# Designing a minibinder against a BMT5-like methyltransferase domain

The target is the 25S rRNA (uridine-N(3))-methyltransferase BMT5-like domain-containing protein from Candidatus Marsarchaeota. The chosen site posed a mixed chemical problem. An exposed strand offered backbone groups that wanted hydrogen-bonding partners, greasy side chains sat close to lysines, and a polar loop lay at one end. A binder had to cover the greasy parts without leaving the charged and polar ones unmatched. Every structure and outcome on this page was computed, not measured, so experiments might show different effects on binding.

Target sequence: MNKLFWQQYRTRSITEKHVSHNPSNDTYISQAGYVIEECIPANSKRILILGNDHFLLRETLRLLTAHAKLAQITLASNSADLEKTLLEISKIRRRKVNAVVCDFSQPPFKKAVFEHLIILNIYPPMFKRALDLPSLSFLAFFLKKPKAILSCTREMGYSVKGIVSNSWFLVIGKRGLSE

Starting design, a 70-residue minibinder: SKDELIRRRLEERIAKVIEEYGVSIKLGSVKEGGKTKFFIEFDASNNPKLMDLAHDILREVLNEVDAEFA

The two are predicted to dock like this:
């Protein structure tokens, strides 16, 4: 009953194959684009991205703004270099990108304000603190194998899929319940 | 070929896991720059060890085949 993203990866990844020289970054871009298109509706209204890595933040913003063209995107980072990321974003003709520098152990967001959450290489316990925020789904990318993902996600009502390669891990959670 | 051997061994290991535990696991690959990258997709909702198991299978097969083609 769950549709596998796999067949679509095999047939659609051709257009995304010419990306960066870093093997982990190349794989992220190819997978993130596909997963964003499959999991985040193009008409989404409010999306939160959490991350500290400038490259992951920039490329995720680029992919997301190309897909969800009217969304209000909030970027949250604990990195002092957030200004560099904003400068790169200013080259994108999109309506709104909000930037917040915060302590991820106490994120300054109310629950259910965002429909979708994208988590970039942030691990428990901070990962767990974020899962309450989105009302519909999360996409989480990890460069190292995360621990305790299922225990973090189960009690919050997510249906969860994992994708594992030798060098990266992707976790997709959706709240499958109607009201 | 090396990639075909990797795929075959991954399929064998995954088939055993599906048979023994009745879980949903699939193997996939993508070519990037002429190199095949393998990955494993699974339903993680009720199976807390599947991420570890899938990663172990992938790593072990890749290492075995790399050693044989060295």
């Amino acid at each position: 009953m769950n549709k596998l993203f796999w067949q679509q990866y095999r047939t659609r990844s051709i257009t995304e194959k010419h990306v960066s020289h870093n093997p982990s970054n190349d794989t992220y871009i190819s997978q993130a684009g596909y997963v964003i298109e499959e999991c985040i509706p193009a008409n989404s209204k409010r999306i939160l991205i959490l991350g500290n890595d400038h490259f992951l933040l920039r490329e995720t913003l680029r992919l997301l703004t190309a897909h969800a063209k009217l969304a209000q995107i909030t970027l949250a980072s604990n990195s002092a270099d957030l200004e560099k990321t904003l400068l790169e974003i200013s080259k994108i003709r999109r309506r709104k990108v909000n930037a917040v520098v915060c302590d991820f152990s106490q994120p300054p967001f109310k629950k259910a304000v965002f429909e979708h959450l994208i988590i970039l290489n942030i691990y428990p316990p901070m990962f767990k603190r974020a899962l309450d925020l989105p009302s519909l789904s999360f996409l989480a990318f990890f460069l190292k194998k995360p621990k305790a993902i299922l225990s973090c996600t189960r009690e919050m009502g997510y249906s969860v899929k994992g994708i594992v390669s030798n060098s990266w891990f992707l976790v997709i959670g959706k709240r499958g319940l109607s009201e | 070929s090396k990639d075909e051997l990797i795929r075959r061994r991954l399929e064998e290991r995954i088939a055993k896991v599906i048979e023994e535990y009745g879980v949903s696991i699939k193997l996939g690959s993508v070519k990037e720059g002429g190199k095949t990258k393998f990955f494993i997709e699974f339903d993680a909702s009720n199976n807390p060890k599947l991420m570890d198991l899938a990663h172990d299978i992938l790593r072990e097969v890749l290492n075995e085949v790399d050693a044989e083609f060295a």

In the starting model, the binder's second strand paired with the target's strand from Val160 to Val164. Its second helix lay over the target's Lys145, Phe169, Ser165 and Asn166, and its first strand ran near a target helix that carries Ser30 and Tyr34. The starting design was the first current lead.

## 1. Ser45 to Asn

Ser45 sat in the loop after the binder's second strand. Its backbone paired with the backbone of the target's Val160, and its side chain made another hydrogen bond to that same backbone. The Asn mutant was predicted to bind about as well as the current lead, which stayed in place. In the model, Asn45 made only slight contact with the target's Val160. Asn is polar but larger than Ser, which may be why the close fit was lost; the contacts don't show what made up for it.

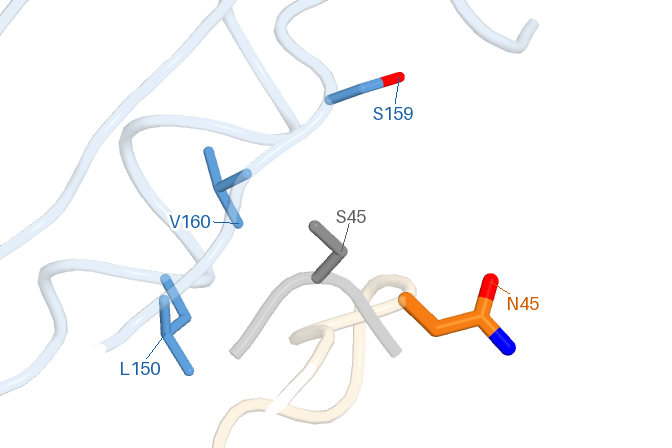
Close-up of Ser45 to Asn, with the old side chain in gray, the new one in orange and the target's Leu150, Ser159 and Val160 in blue. These views use one predicted model apiece and draw its polar contacts as dashes; the text follows the consensus of the predictions, so the two can differ.

## 2. Gly28 to Asn

Gly28, in the binder's first strand, had no side chain to offer and only grazed the target's Trp6. With Asn here, predicted affinity was essentially unchanged, and the current lead was kept. Asn28 made a marginal contact with the target's Tyr34. Elsewhere, the binder's Phe39 gained packing on Tyr34 while its His55 lost packing on the target's Lys145. A short polar side chain probably had little to gain beside an aromatic ring.

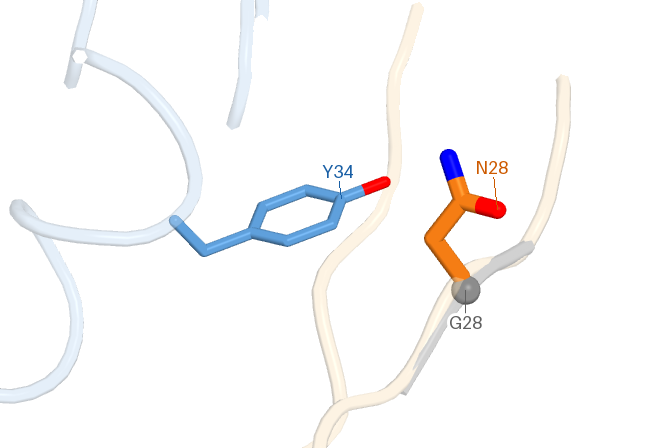
Close-up of Gly28 to Asn beside the target's Tyr34, with the old binder laid onto the new pose.

## 3. Glu32 to Tyr

Glu32, also in the first strand, formed a hydrogen bond with the target's Ser30. The change to Tyr scored level with the current lead in the predictions and was not carried forward. Tyr32 gave up the hydrogen bond and packed instead on the target's Ile14, Asp26, Ile29 and Ser30. The likely reading is a trade, with a broad aromatic surface replacing a polar contact at no net profit.

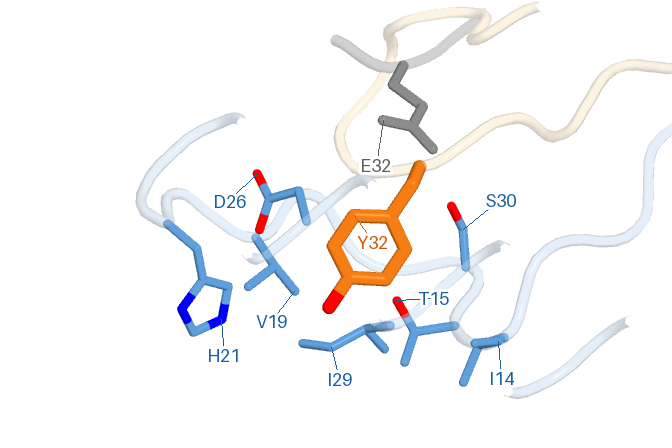
Close-up of Glu32 to Tyr, with the target's Ile14, Asp26, Ile29 and Ser30 among the residues drawn.

## 4. Asp52 to Pro

Asp52, on the binder's second helix, held a salt bridge with the target's Lys145. The Pro mutant was predicted to bind far more weakly, so the current lead stood. The model could not place Pro52 reliably, so its contacts can't be read. Pro carries no charge to answer the lysine and tends to disrupt helices; either could have contributed to the large predicted loss.

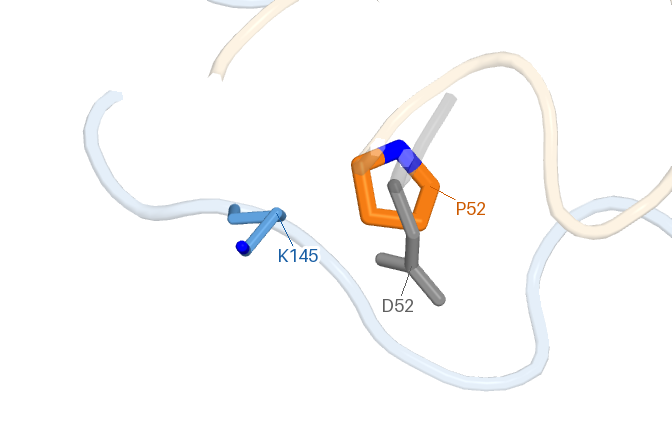
Close-up of Asp52 to Pro beside the target's Lys145.

## 5. Gly28 to Ile

This change returned to Gly28, which still only brushed the target's Trp6 in the current lead. Predicted affinity rose, and the Ile28 mutant became the current lead. Ile28 packed on the target's Tyr34, and the whole pose shifted. The binder's Val30 also reached Tyr34, and its Lys37 and Phe39 now packed on the target's Ser30, while His55 lost its contacts with the target's Lys145 and Val164. A greasy side chain probably suited the aromatic ring better than Gly or Asn, though the shift in pose may have played a part.

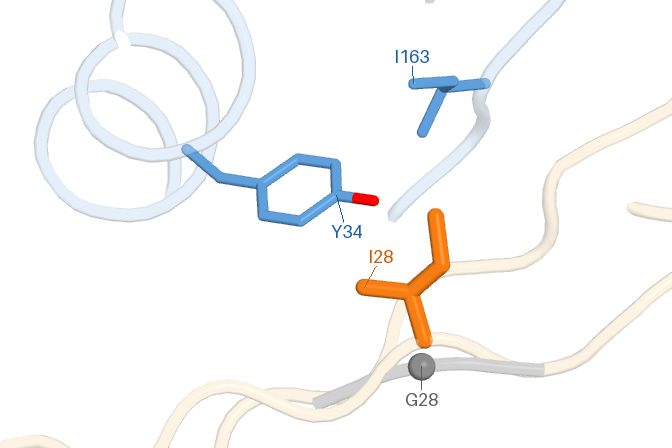
Close-up of Gly28 to Ile, with the target's Tyr34 and Ile163 drawn and the old binder laid onto the new pose.

## 6. Ser45 to Thr

In the new lead, Ser45 kept its backbone pairing and its side-chain hydrogen bond with the backbone of the target's Val160. Its own backbone also hydrogen-bonded to the target's Arg154. The Thr mutant ranked higher in the predictions and became the current lead. Thr45 kept all of these bonds, and the binder's His55 again packed on the target's Lys145. Thr has the same hydroxyl as Ser plus a methyl group, which probably let it keep the polar contacts that Asn had lost. The contacts at this position do not explain the gain itself.

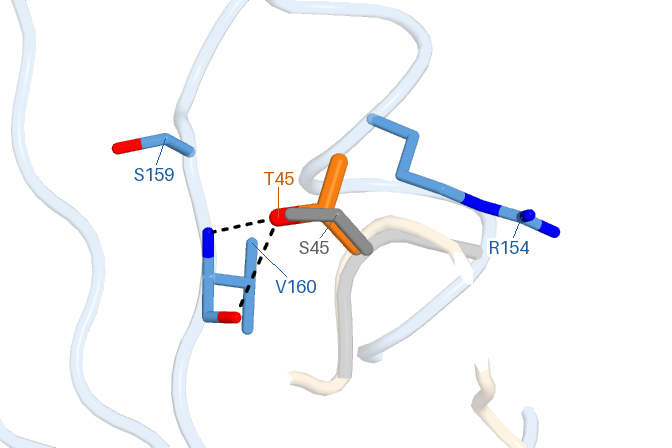
Close-up of Ser45 to Thr, with the target's Arg154, Ser159 and Val160 drawn.

## 7. Leu62 to Tyr

Leu62, near the end of the binder's second helix, packed on the target's Asn166. Replacing it with Tyr was expected to hurt binding, and the current lead was retained. Tyr62 made only faint contact with Asn166, and the binder's His55 lost its packing on the target's Lys145. The larger ring probably did not fit where Leu had.

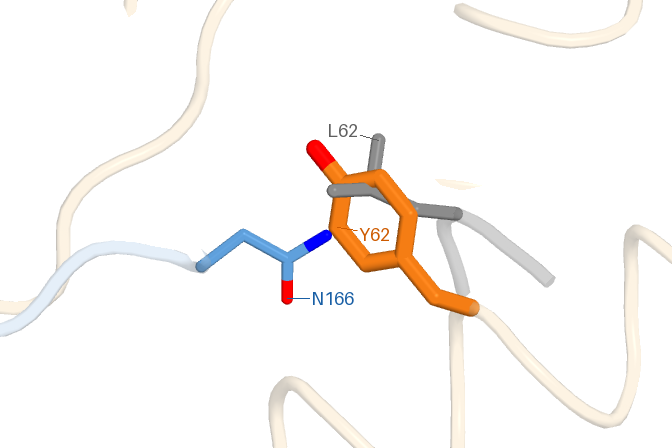
Close-up of Leu62 to Tyr beside the target's Asn166.

## 8. Asp52 to Gln

Asp52 still packed against the target's Lys145 and formed a salt bridge with it. The Gln mutant scored below the current lead in predicted binding and was dropped. Gln52 stayed against Lys145 and made a hydrogen bond to it, but the salt bridge was gone, as was His55's packing on the same lysine. A neutral side chain likely answers a positive charge less well than an acidic one.

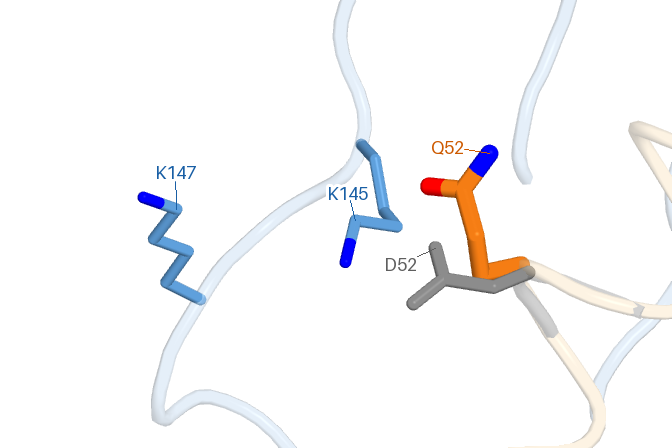
Close-up of Asp52 to Gln, with the target's Lys145 and Lys147 drawn.

## 9. Glu41 to Arg

Glu41, in the binder's second strand, formed a salt bridge with the target's Lys161 and packed on its Ile163. With Arg in its place, predicted affinity fell sharply, and the current lead did not change. Arg41 kept the packing on Ile163, added the target's Trp6 and made a salt bridge with the target's Glu38. It also put a positive charge close to Lys161, and that repulsion probably outweighed the new contacts. Ile28 lost its packing on the target's Tyr34 as well.

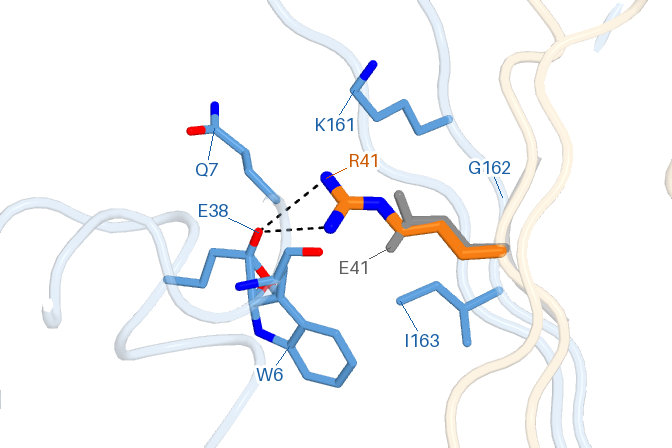
Close-up of Glu41 to Arg, with the target's Trp6, Glu38, Lys161 and Ile163 among the residues drawn and the old binder laid onto the new pose.

## 10. Met51 to Phe

Met51, on the second helix, packed on the target's Pro146 and Phe169. The Phe mutant was predicted to be no stronger or weaker than the current lead, which was kept. Phe51 spread over many more target residues, including Lys145, Leu150, Val164 and Val171, while His55 lost its packing on Lys145. More greasy contact brought no predicted gain, and the model gives no clear reason.

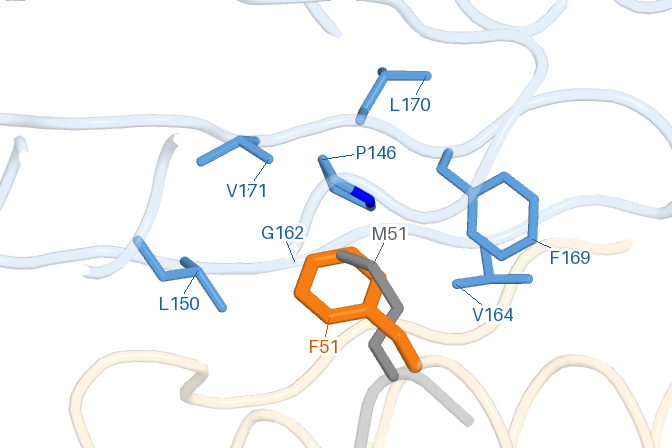
Close-up of Met51 to Phe, with the target's Pro146, Leu150, Val164 and Phe169 among the residues drawn.

## 11. Leu58 to Lys

Leu58, in the middle of the second helix's contact face, packed on the target's Ser165. Predicted binding was much weaker with Lys, and the current lead held its place. Lys58 packed on the target's Ser165 and Asn166 and hydrogen-bonded to Asn166. Even so, Leu62 lost Asn166, and Ala44 and His55 lost their packing on the target's Lys161 and Lys145. Putting a charge where a greasy side chain had packed was probably costly, though the contacts alone don't account for so large a drop.

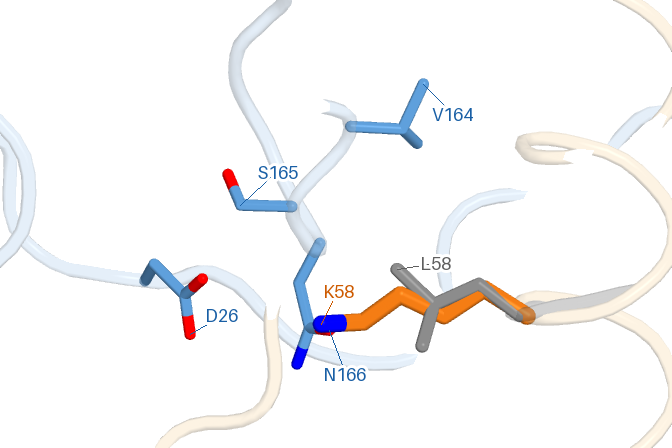
Close-up of Leu58 to Lys, with the target's Asp26, Val164, Ser165 and Asn166 drawn and the old binder laid onto the new pose.

## 12. Arg59 to Ala

Arg59, next along the helix, made only light contact with the target's Asn166. The Ala mutant ranked lower in predicted binding, so the current lead remained. Ala59 had no steady contact with the target, and packing by Ala44 and His55 on the target's two lysines was lost too. The shorter side chain probably could not reach Asn166, but so light a contact hardly explains the result.

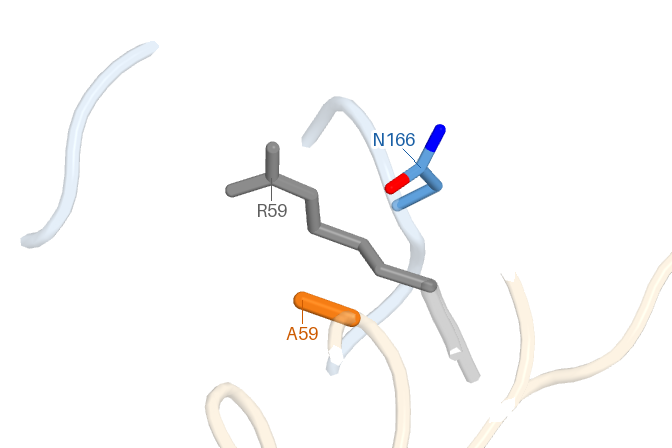
Close-up of Arg59 to Ala beside the target's Asn166.

## 13. Glu41 to Leu

Here Glu41, with its salt bridge to the target's Lys161 and its packing on Ile163, was changed to a neutral, greasy residue. Leu was expected to weaken binding, and Glu was kept. Leu41 packed on the target's Trp6, Lys161 and Ile163, but the salt bridge was gone and Ile28 again lost the target's Tyr34. The missing negative charge is the likely reason. Leu was predicted to do less damage than Arg, which fits, since Leu does not repel the lysine.

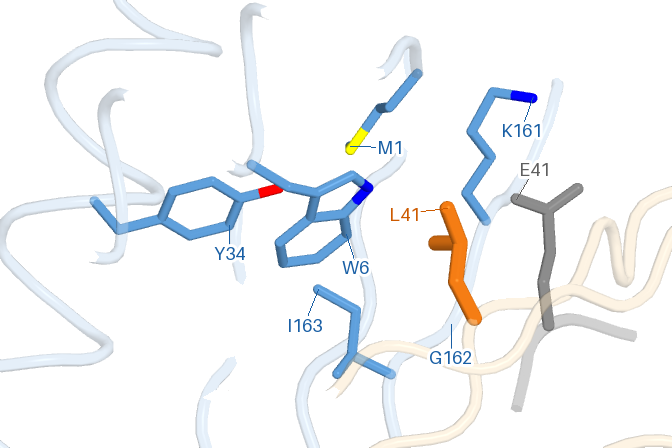
Close-up of Glu41 to Leu, with the target's Trp6, Tyr34, Lys161 and Ile163 among the residues drawn.

## 14. Met51 to Leu

Met51 still rested on the target's Pro146 and Phe169. The change to Leu made no real difference to predicted affinity, and it was not adopted. Leu51 kept both contacts and added the target's Lys147 and Leu150. One greasy side chain had replaced another of similar size, which probably explains the match.

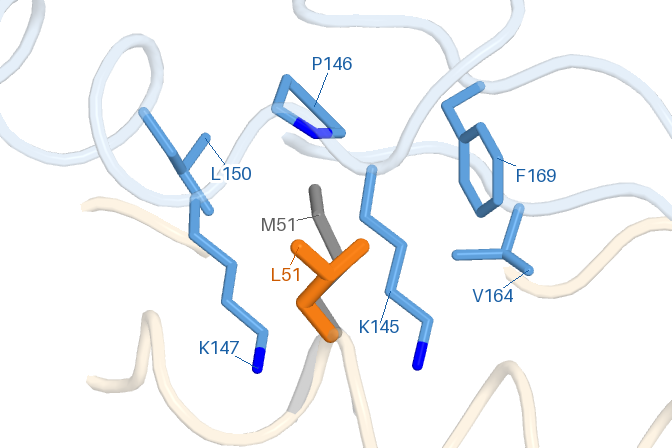
Close-up of Met51 to Leu, with the target's Pro146, Lys147, Leu150 and Phe169 among the residues drawn and the old binder laid onto the new pose.

## 15. Leu62 to Val

Leu62 again started from its packing on the target's Asn166. The Val mutant fell below the current lead in the predictions, and Leu stayed. Val62 had no lasting contact with the target. Its side chain is shorter than that of Leu and probably did not reach.

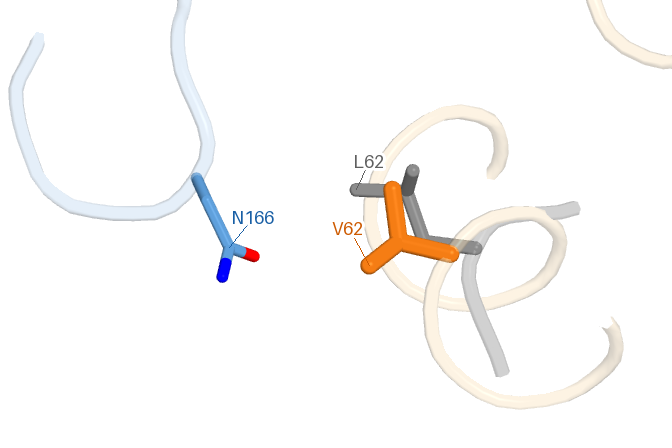
Close-up of Leu62 to Val beside the target's Asn166.

## 16. Ala44 to Trp

Ala44, in the loop after the second strand, packed on the target's Leu150, Val160 and Lys161, and its backbone paired with that of Val160. The Trp mutant was predicted to bind more strongly and became the current lead. Trp44 kept the pairing and all three packing contacts and added the target's Ile149 and Val171. A large aromatic side chain probably covered this greasy patch better than a single methyl group.

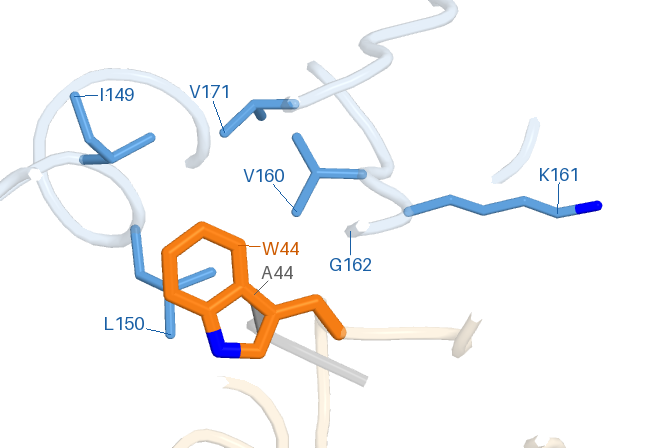
Close-up of Ala44 to Trp, with the target's Ile149, Leu150, Val160, Lys161 and Val171 among the residues drawn.

## The best design

The last lead was the best overall. It carried Gly28 to Ile, Ser45 to Thr and Ala44 to Trp, and was predicted to bind far more strongly than the starting design.

Final design: SKDELIRRRLEERIAKVIEEYGVSIKLISVKEGGKTKFFIEFDWTNNPKLMDLAHDILREVLNEVDAEFA

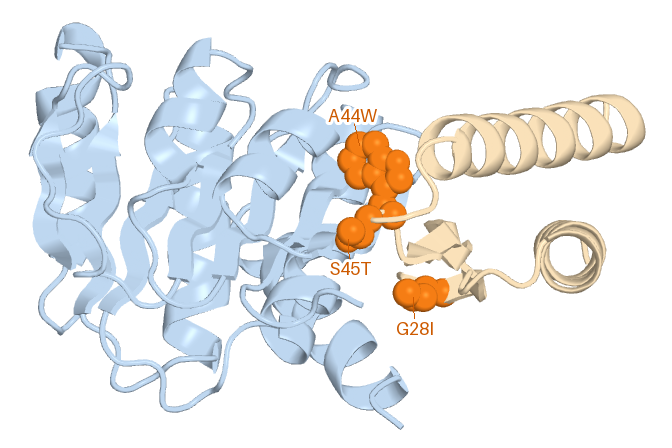
The whole final complex, with the target in pale blue, the binder in pale orange and the side chains that differ from the start as orange spheres.

## What this target wants from a binder

The predictions favored a binder that pairs its second strand with the target's Val160 to Val164 and matches the chemistry around it. Position 44 favored a large aromatic over Ala, to cover Ile149, Leu150 and Val171. Position 45 favored a small hydroxyl residue, Thr above Ser, while Asn only equaled Ser. Position 28 favored greasy Ile against Tyr34, although the pose moved with that change.

Charge mattered near the target's lysines. Position 41 needed an acid facing Lys161; a neutral residue was predicted to hurt, and a positive one to hurt more. Position 52 likewise favored Asp facing Lys145, and Pro was the worst choice there.

On the second helix, positions 58 and 62 favored Leu beside Ser165 and Asn166. Lys at 58 should be avoided, as should Tyr or Val at 62. Arg59 was worth keeping, for reasons the contacts leave unclear. Position 51 accepted Met, Leu or Phe, and position 32 accepted Glu or Tyr, so neither looked decisive. Phe39, Phe42 and His55 also touched the target but were never changed, so their importance remains untested.